# Mutating a nanobody against a Bacillaceae HMA domain

The target was an HMA (heavy-metal-associated) domain protein from Bacillaceae, a small fold commonly involved in handling metal ions. The site lay across two neighboring loops, one near the start of the chain and one near its end, together with the adjoining helices and strands.

Target sequence: MMKAVLQIEPLGCAGCVKKIEDHLSQLNGVKSVNVFPQLGKVRMVFDQTKVNEERLEKTMSTLGFPVISIRN

Starting nanobody (VHH, 121 residues): EVQLVESGGGLVQAGGSLRLSCAASGRTSSILTMGWFRQAPGKERTFVARIVVSNGYTYYADSVKGRFTISRDNAKNTVYLQMNSLKPEDTAIYYCAADVRVTSTSASKYWGQGTQVTVSS

This is the structural model for those sequences.
């Protein structure tokens, strides 16, 4: 299992948190997703044999929340 | 590099409308999103609207929902902000912004110079 924090732009719109949580949680290998909207942080726990950081970022950018940086 | 140039700002009476434009140039194929932020005097720059280039999804700040509409002309790499039912509280410098891919896991934000919108009562 791997832990990562995705830094994004702080969120100011209704429903953005749930959209992020739902789409990331649907990815195979993702174990937990916690969104901190005012800080712009998405804390992830995932199985690195099933999903990687590039896939997590791609999911975020497609939703409209491109990742600024990733910290492990 | 991406350059963003805003236009369309001005003075308008409360209840009126304006349409802002933002033209992107440079490495436009790396643009992931385009959008608008605004900064009122003495305040922090705040999110207004965003459009996702790949799929056209749009997002709005709660304070502008139902009054503002963001749209994009893909052929010209231009986004628009249609602002209706303007209020004095909408008075601000409006900045175009783009999120541009830098690496496979990161993006950076680029900004225009801003265009002033003043809504008089």
């Amino acid at each position: 299992m791997m832990k990562a924090v995705l830094q994004i732009e702080p969120l100011g719109c209704a429903g953005c948190v749930k959209k992020i949580e739902d789409h990331l949680s649907q990815l195979n290998g993702v174990k937990s997703v916690n969104v901190f909207p005012q800080l712009g942080k998405v804390r992830m726990v995932f199985d690195q044999t099933k999903v990687n950081e590039e896939r997590l970022e791609k999911t975020m950018s497609t939703l409209g929340f491109p990742v600024i940086s990733i910290r492990n | 590099e991406v350059q963003l140039v805003e236009s369309g700002g001005g003075l308008v009476q409360a209840g009126g409308s304006l349409r802002l434009s933002c033209a992107a140039s440079g490495r436009t194929s790396s643009i992931l999103t385009m959008g608008w932020f605004r900064q009122a005097p003495g305040k922090e720059r705040t999110f207004v609207a965003r459009i996702v280039v790949s799929n056209g999804y749009t997002y709005y700040a709660d304070s502008v929902k139902g009054r503002f509409t963001i749209s994009r002309d893909n052929a010209k790499n231009t986004v628009y902000l249609q602002m209706n039912s303007l209020k004095p509280e909408d008075t601000a410098i409006y900045y175009c912004a783009a999120d541009v891919r830098v690496t496979s896991t990161s993006a950076s934000k680029y900004w225009g110079q801003g265009t002033q919108v003043t809504v008089s009562s």

Numbering runs sequentially along each chain and follows no antibody scheme. Every structure and outcome here came from computation, with no assay behind it.

In the starting model, the nanobody's R50 and K109 formed salt bridges with the target's E9. CDR1 and CDR2 covered the target stretch from S61 to P66, while CDR3 reached over to E54 and E57. Each design was compared with the best so far, called the working design. All mutations were in the nanobody.

## T33->R/R50->Y/S106->I

This design ranked far worse and gave no reliable model of the complex. T33 in CDR1 had rested on the target's G64 and P66, and S106 in CDR3 had only grazed the surface. Tyrosine could not reproduce R50's salt bridge with E9, a plausible cost, though either of the other bulky replacements may have contributed.

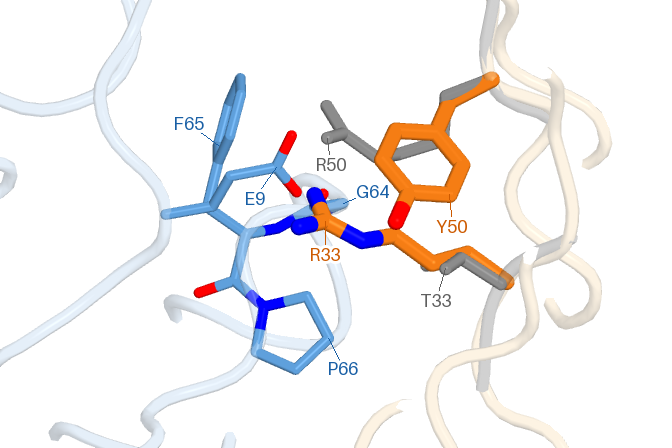
T33->R/R50->Y laid onto the earlier pose near target E9, G64, F65 and P66, with old side chains in gray, new ones in orange and target residues in blue. Only one of the repeated predictions is pictured each time, with dashes for its possible hydrogen bonds; only those that persist from model to model count as bonds in the text.

## T33->S/R101->A

The pair was predicted to weaken binding sharply, and the nanobody's placement became uncertain. Serine lacks the methyl group that threonine could offer the target's G64 and P66. Alanine could make neither R101's salt bridge with target E57 nor its hydrogen bond to S61. Either loss could have mattered.

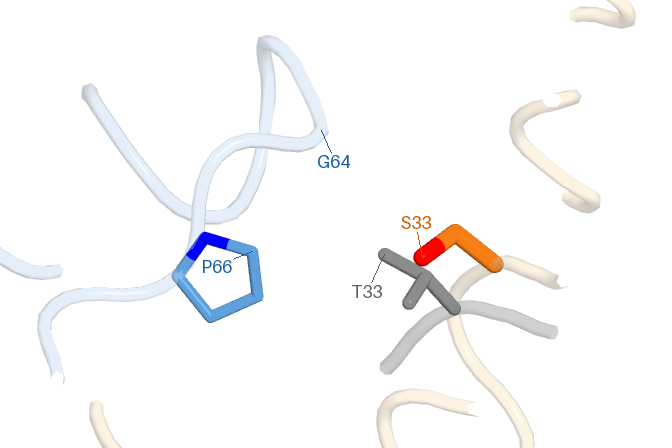
T33->S beside the target's G64 and P66.

## S104->D/A107->D

Two aspartates in CDR3 ranked much worse, with no dependable pose. S104 had hydrogen-bonded to the target's E54, so an aspartate there probably set like charges against each other. A107 had made a backbone-to-backbone hydrogen bond with target V67, in nonpolar surroundings that may not have suited a carboxylate.

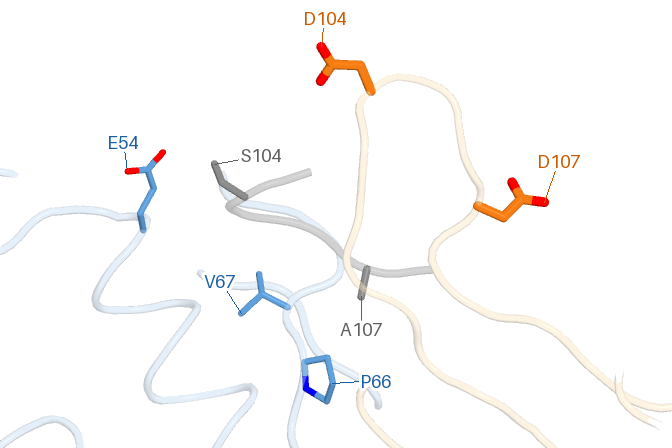
S104->D/A107->D laid onto the earlier pose, with target E54, P66 and V67.

## T33->H/Y57->D

Predicted binding fell steeply, and no trustworthy complex emerged. Histidine put a ring where the compact T33 had met the target's G64 and P66. Y57 in CDR2 had only brushed target K19, T62 and L63, so its old contacts said little about the aspartate's role.

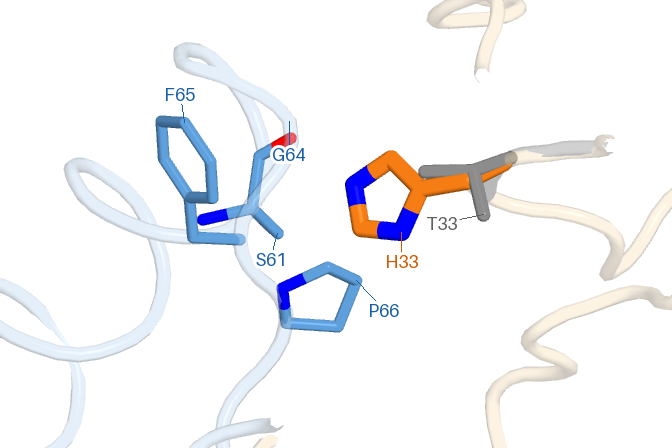
T33->H laid onto the earlier pose, with target S61, G64, F65 and P66.

## V52->L/S106->L

These leucines ranked far below the working design and left the binding mode unresolved. V52 in CDR2 had packed against the target's G64. Glycine lets a partner come right up to the backbone, so a longer side chain may have held the loops apart. S106 had made little contact, and its share was unclear.

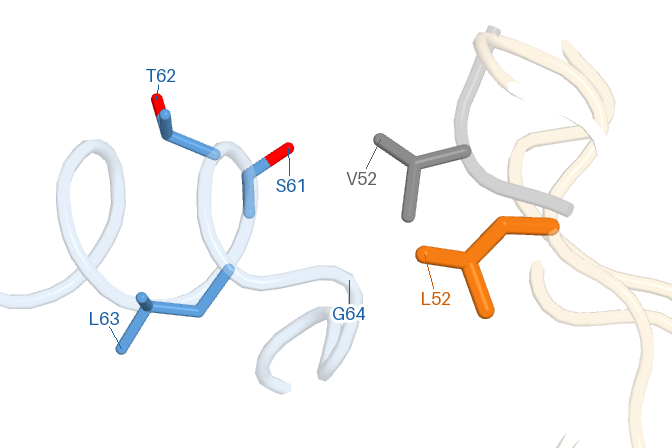
V52->L next to the target's S61, T62, L63 and G64.

## T33->V/S104->L/S106->A

A large drop in binding was predicted, again without a credible pose. All three mutations removed a hydroxyl. Leucine gave up S104's hydrogen bond to target E54, while valine kept roughly T33's shape against G64 and P66. The lost bond was one possible cause, but could not be separated from the other changes.

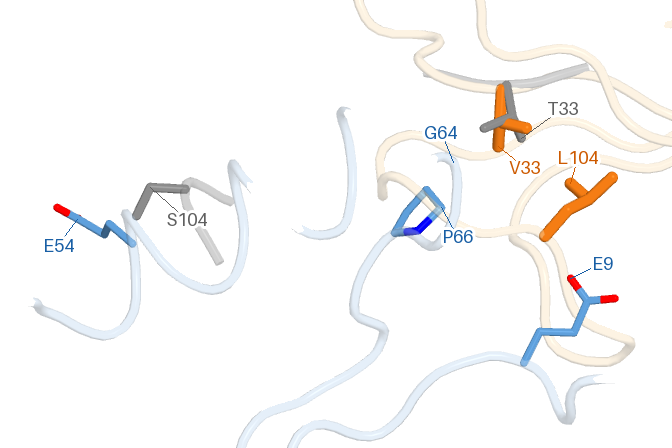
T33->V/S104->L laid onto the earlier pose, with target E9, E54, G64 and P66.

## Y57->I/D99->Y/T103->S

This combination ranked better and became the working design. D99 in CDR3 had sat close to the target's E9, one acid beside another. Tyrosine removed that like-charge pairing and packed against target E9, P10 and I68, which made it the likeliest contributor, although it was not tested alone. I57 touched the target only lightly, and position 103 made no lasting contact with either residue.

The pose also shifted. The nanobody's T33 left G64 and P66 and hydrogen-bonded to E9. In its framework, F37 lost contact with E9, while F47 settled against the target's G12 and C13.

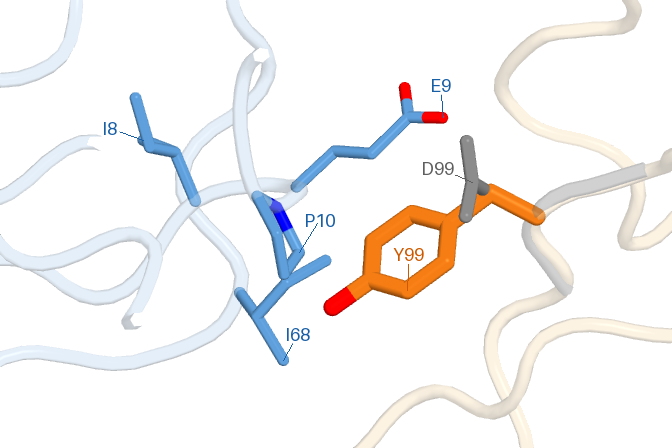
D99->Y with target I8, E9, P10 and I68, the old binder laid onto the new pose.

## V52->A/S104->R

These mutations were predicted to strengthen binding, and both were carried forward. Alanine still packed on the target's G64, and the nanobody's nearby N55 gained a hydrogen bond to the backbone of T62. A smaller residue may have let CDR2 sit closer, consistent with the earlier leucine design. Position 104 only skimmed target I68 before and after, so the contacts showed no clear role for the arginine.

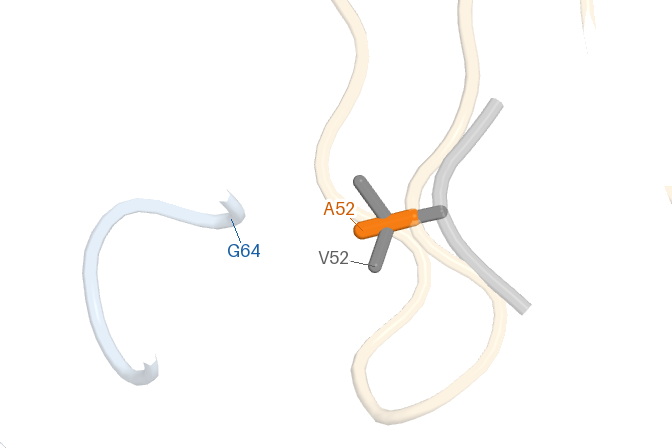
V52->A against the target's G64.

## R101->A/R104->P

The result ranked much worse. In the shifted pose, R101 had hydrogen-bonded to the backbone of the target's V67 and I68, whereas alanine made no consistent contact. The nanobody's F47 also came off C13. Losing the arginine's bonds probably hurt, though proline, which still just brushed I68, may also have altered the shape of CDR3.

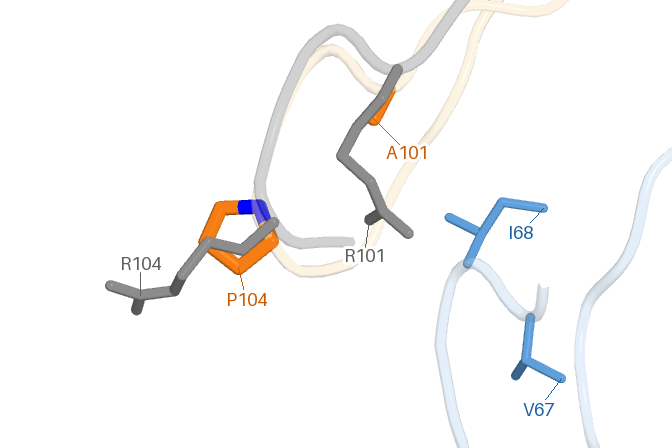
R101->A/R104->P near the target's V67 and I68.

## Y59->D/K109->R

Binding was predicted to improve, making this the new working design. Y59 in CDR2 had packed on the target's C13, C16, K19 and F65 and hydrogen-bonded to the backbone of L63. Aspartate gave up most of that, keeping C16 and forming a salt bridge with K19.

At position 109, arginine preserved the salt bridge to E9, and its broader guanidinium group added a hydrogen bond to the backbone of target P10. The nanobody's T33 and R101 also gained packing on E9 and I68, respectively. Better-matched polar contacts seemed to outweigh the lost aromatic surface, but the credit belonged to the pair.

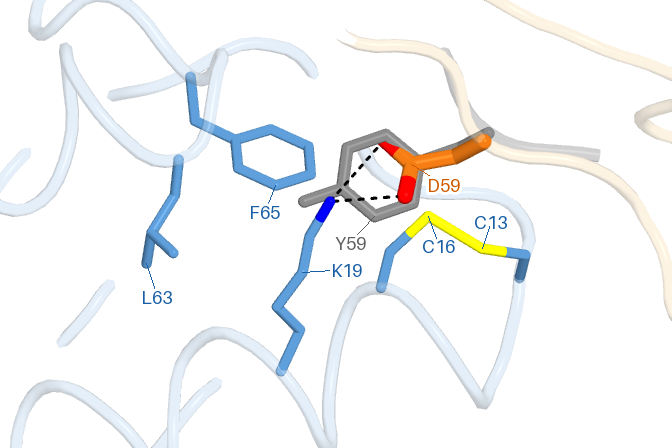
Y59->D among the target's C13, C16, K19, L63 and F65.

## R50->Y/I57->H

This design ranked far worse, with no convincing placement on the target. R50 had been doing three jobs: pairing with the target's E9, hydrogen-bonding to the backbone of G64 and packing on F65. Tyrosine might pack, but it had no positive charge for E9. Histidine meanwhile made position 57 more polar, where isoleucine had by now settled against L63 and G64.

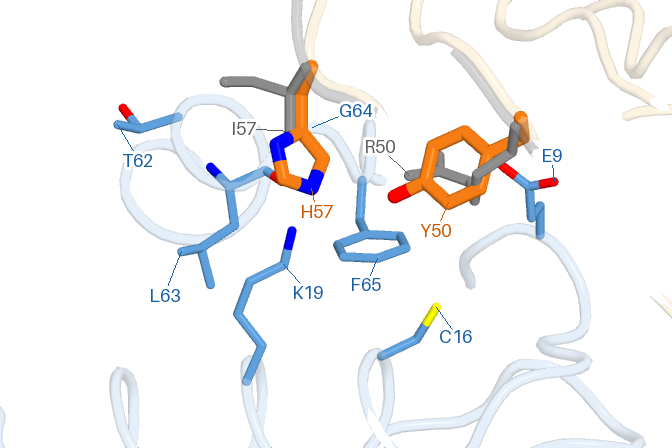
R50->Y/I57->H laid onto the earlier pose, with target residues including E9, L63, G64 and F65.

## R50->V/A107->F

Much weaker binding was predicted, and the complex could not be modelled with confidence. Valine's short, nonpolar side chain could replace neither of R50's polar links to the target's E9 and G64. A107 had packed on target I68, where phenylalanine may have been too large.

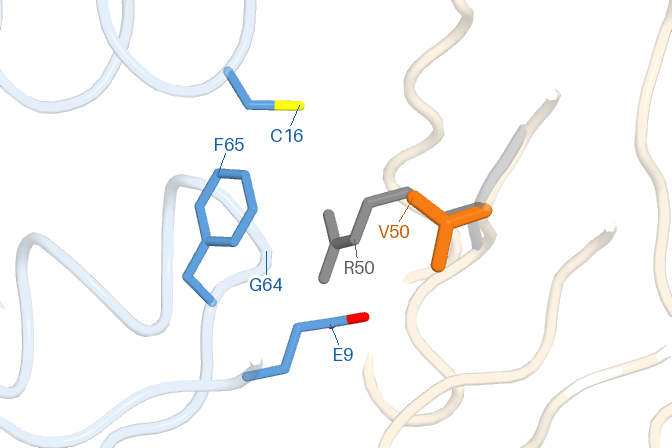
R50->V laid onto the earlier pose, with target E9, C16, G64 and F65.

## R50->L/R104->Y/S106->L

The triple mutant fell far down the ranking and lacked a reliable pose. R104 and S106 had hardly touched the target's I68, so the most evident loss was again at position 50. Leucine could imitate the nonpolar stem of arginine, but not the charged tip that met E9.

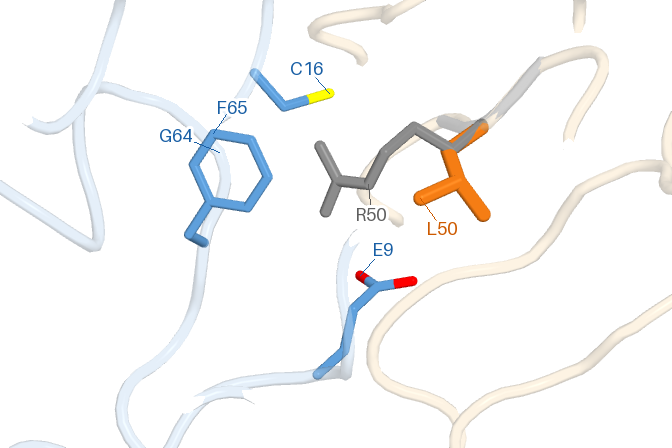
R50->L laid onto the earlier pose, with target E9, C16, G64 and F65.

## I57->P/D59->L

These changes were predicted to weaken binding greatly. Proline kept isoleucine's contacts with the target's L63 and G64. Leucine packed on C16 and F65 but lost the salt bridge to K19.

Elsewhere in the nanobody, N55 lost its hydrogen bond to T62, Y99 came off I8, and T33 traded packing on E9 for P66. The missing charge, a proline-distorted CDR2, or both could have unsettled the interface.

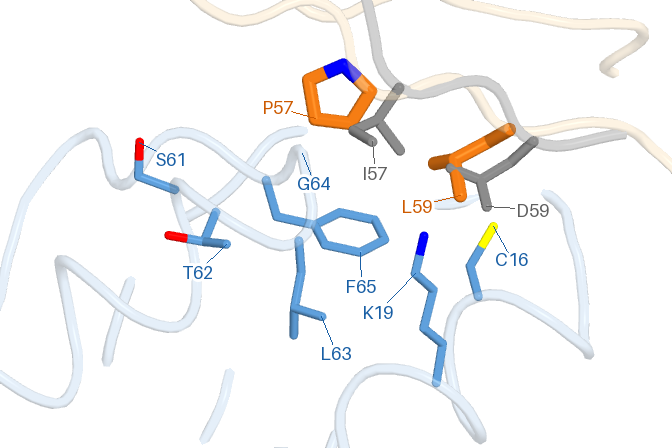
I57->P/D59->L with target residues including C16, K19, L63, G64 and F65.

## D59->N/R101->Y

This pair ranked worse, by a more moderate margin. Asparagine, nearly aspartate's shape but neutral, kept the contact with the target's C16 and lost the salt bridge to K19. Tyrosine still packed on I68 without R101's hydrogen bonds to the backbone of V67 and I68. Packing survived at both positions, suggesting that the polar contacts mattered.

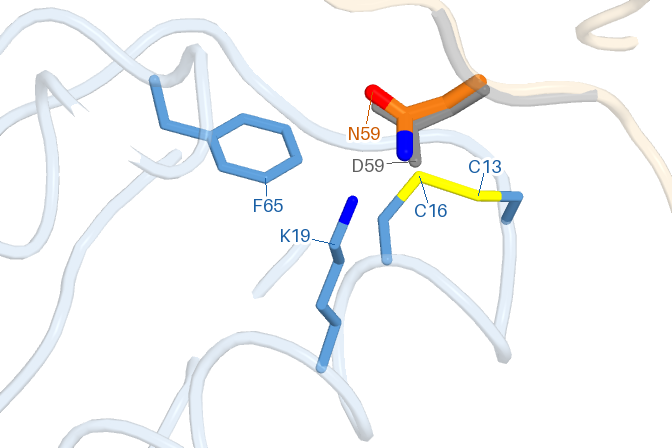
D59->N near the target's C13, C16, K19 and F65.

## D59->M/S106->Y

The prediction was for far weaker binding. Like leucine, methionine packed on the target's C16 and F65 at the expense of the K19 salt bridge. The nanobody's N55 again lost its bond to T62, this time with no proline in CDR2. Y106 barely reached I68, so position 59 was the likelier cause.

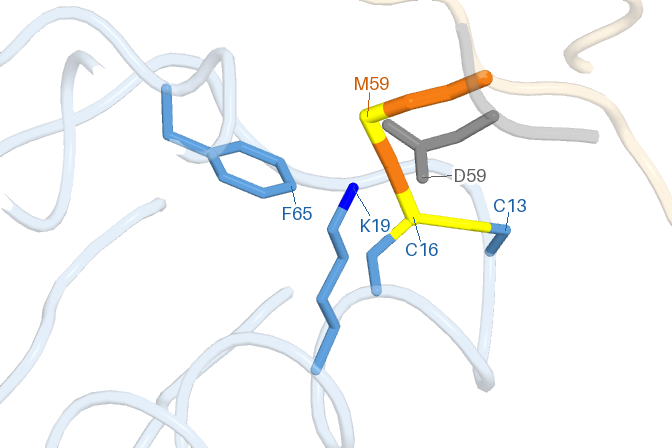
D59->M near the target's C13, C16, K19 and F65.

## R50->N/Y99->W

The design ranked much worse and produced no dependable complex. Asparagine can donate hydrogen bonds, but lacks the reach and charge R50 had brought to the target's E9. Tryptophan enlarged a ring already fitted against target I8, E9, P10 and I68. With R50 gone too, its own effect stayed unknown.

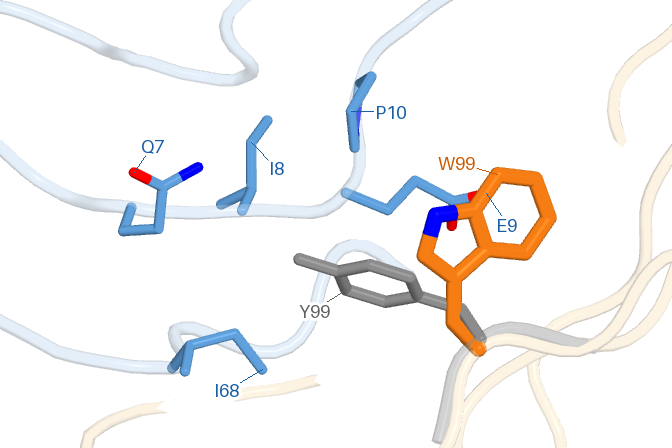
Y99->W laid onto the earlier pose, with target Q7, I8, E9, P10 and I68.

## The final design

The best design overall carried V52->A/Y57->I/Y59->D/D99->Y/T103->S/S104->R/K109->R. It ranked far better than the start, and its interface was predicted with confidence.

Final sequence: EVQLVESGGGLVQAGGSLRLSCAASGRTSSILTMGWFRQAPGKERTFVARIAVSNGITDYADSVKGRFTISRDNAKNTVYLQMNSLKPEDTAIYYCAAYVRVSRTSASRYWGQGTQVTVSS

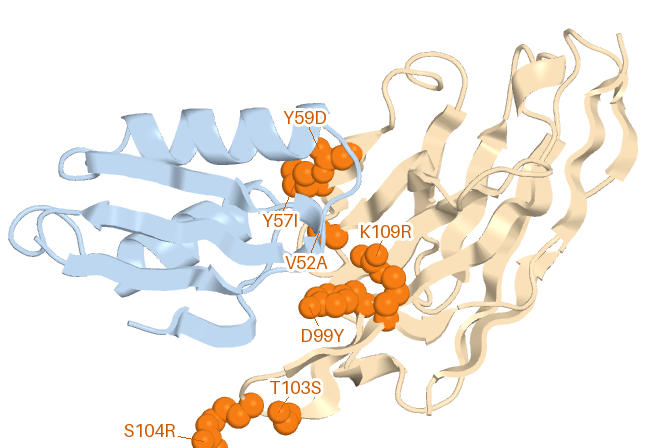
The whole final complex, with the target in pale blue, the nanobody in pale orange and side chains that differ from the start as orange spheres.

## What this target wants from a binder

The predictions favored surrounding the target's E9 with complementary partners: salt bridges from the nanobody's R50 and R109, a hydrogen bond from T33, and an aromatic Y99 in place of an acid. Every design that replaced R50 lost a reliable pose. So did every one that replaced T33, though those were all built on the original pose.

Around that center, the models favored an acid at nanobody position 59 facing target K19, a small residue at 52 against G64, and a nonpolar one at 57 beside L63. R101 and N55 supplied hydrogen bonds to the target's backbone, while F47 covered G12 and C13, and A107 rested on I68.

The predictions argued against acids near the target's glutamates, extra bulk at position 52, and trading the polar contacts of R50, D59 or R101 for packing alone. Larger side chains at 106 and 107 never appeared in an improved design. Because mutations always came in groups, these preferences are inferences from recurring patterns.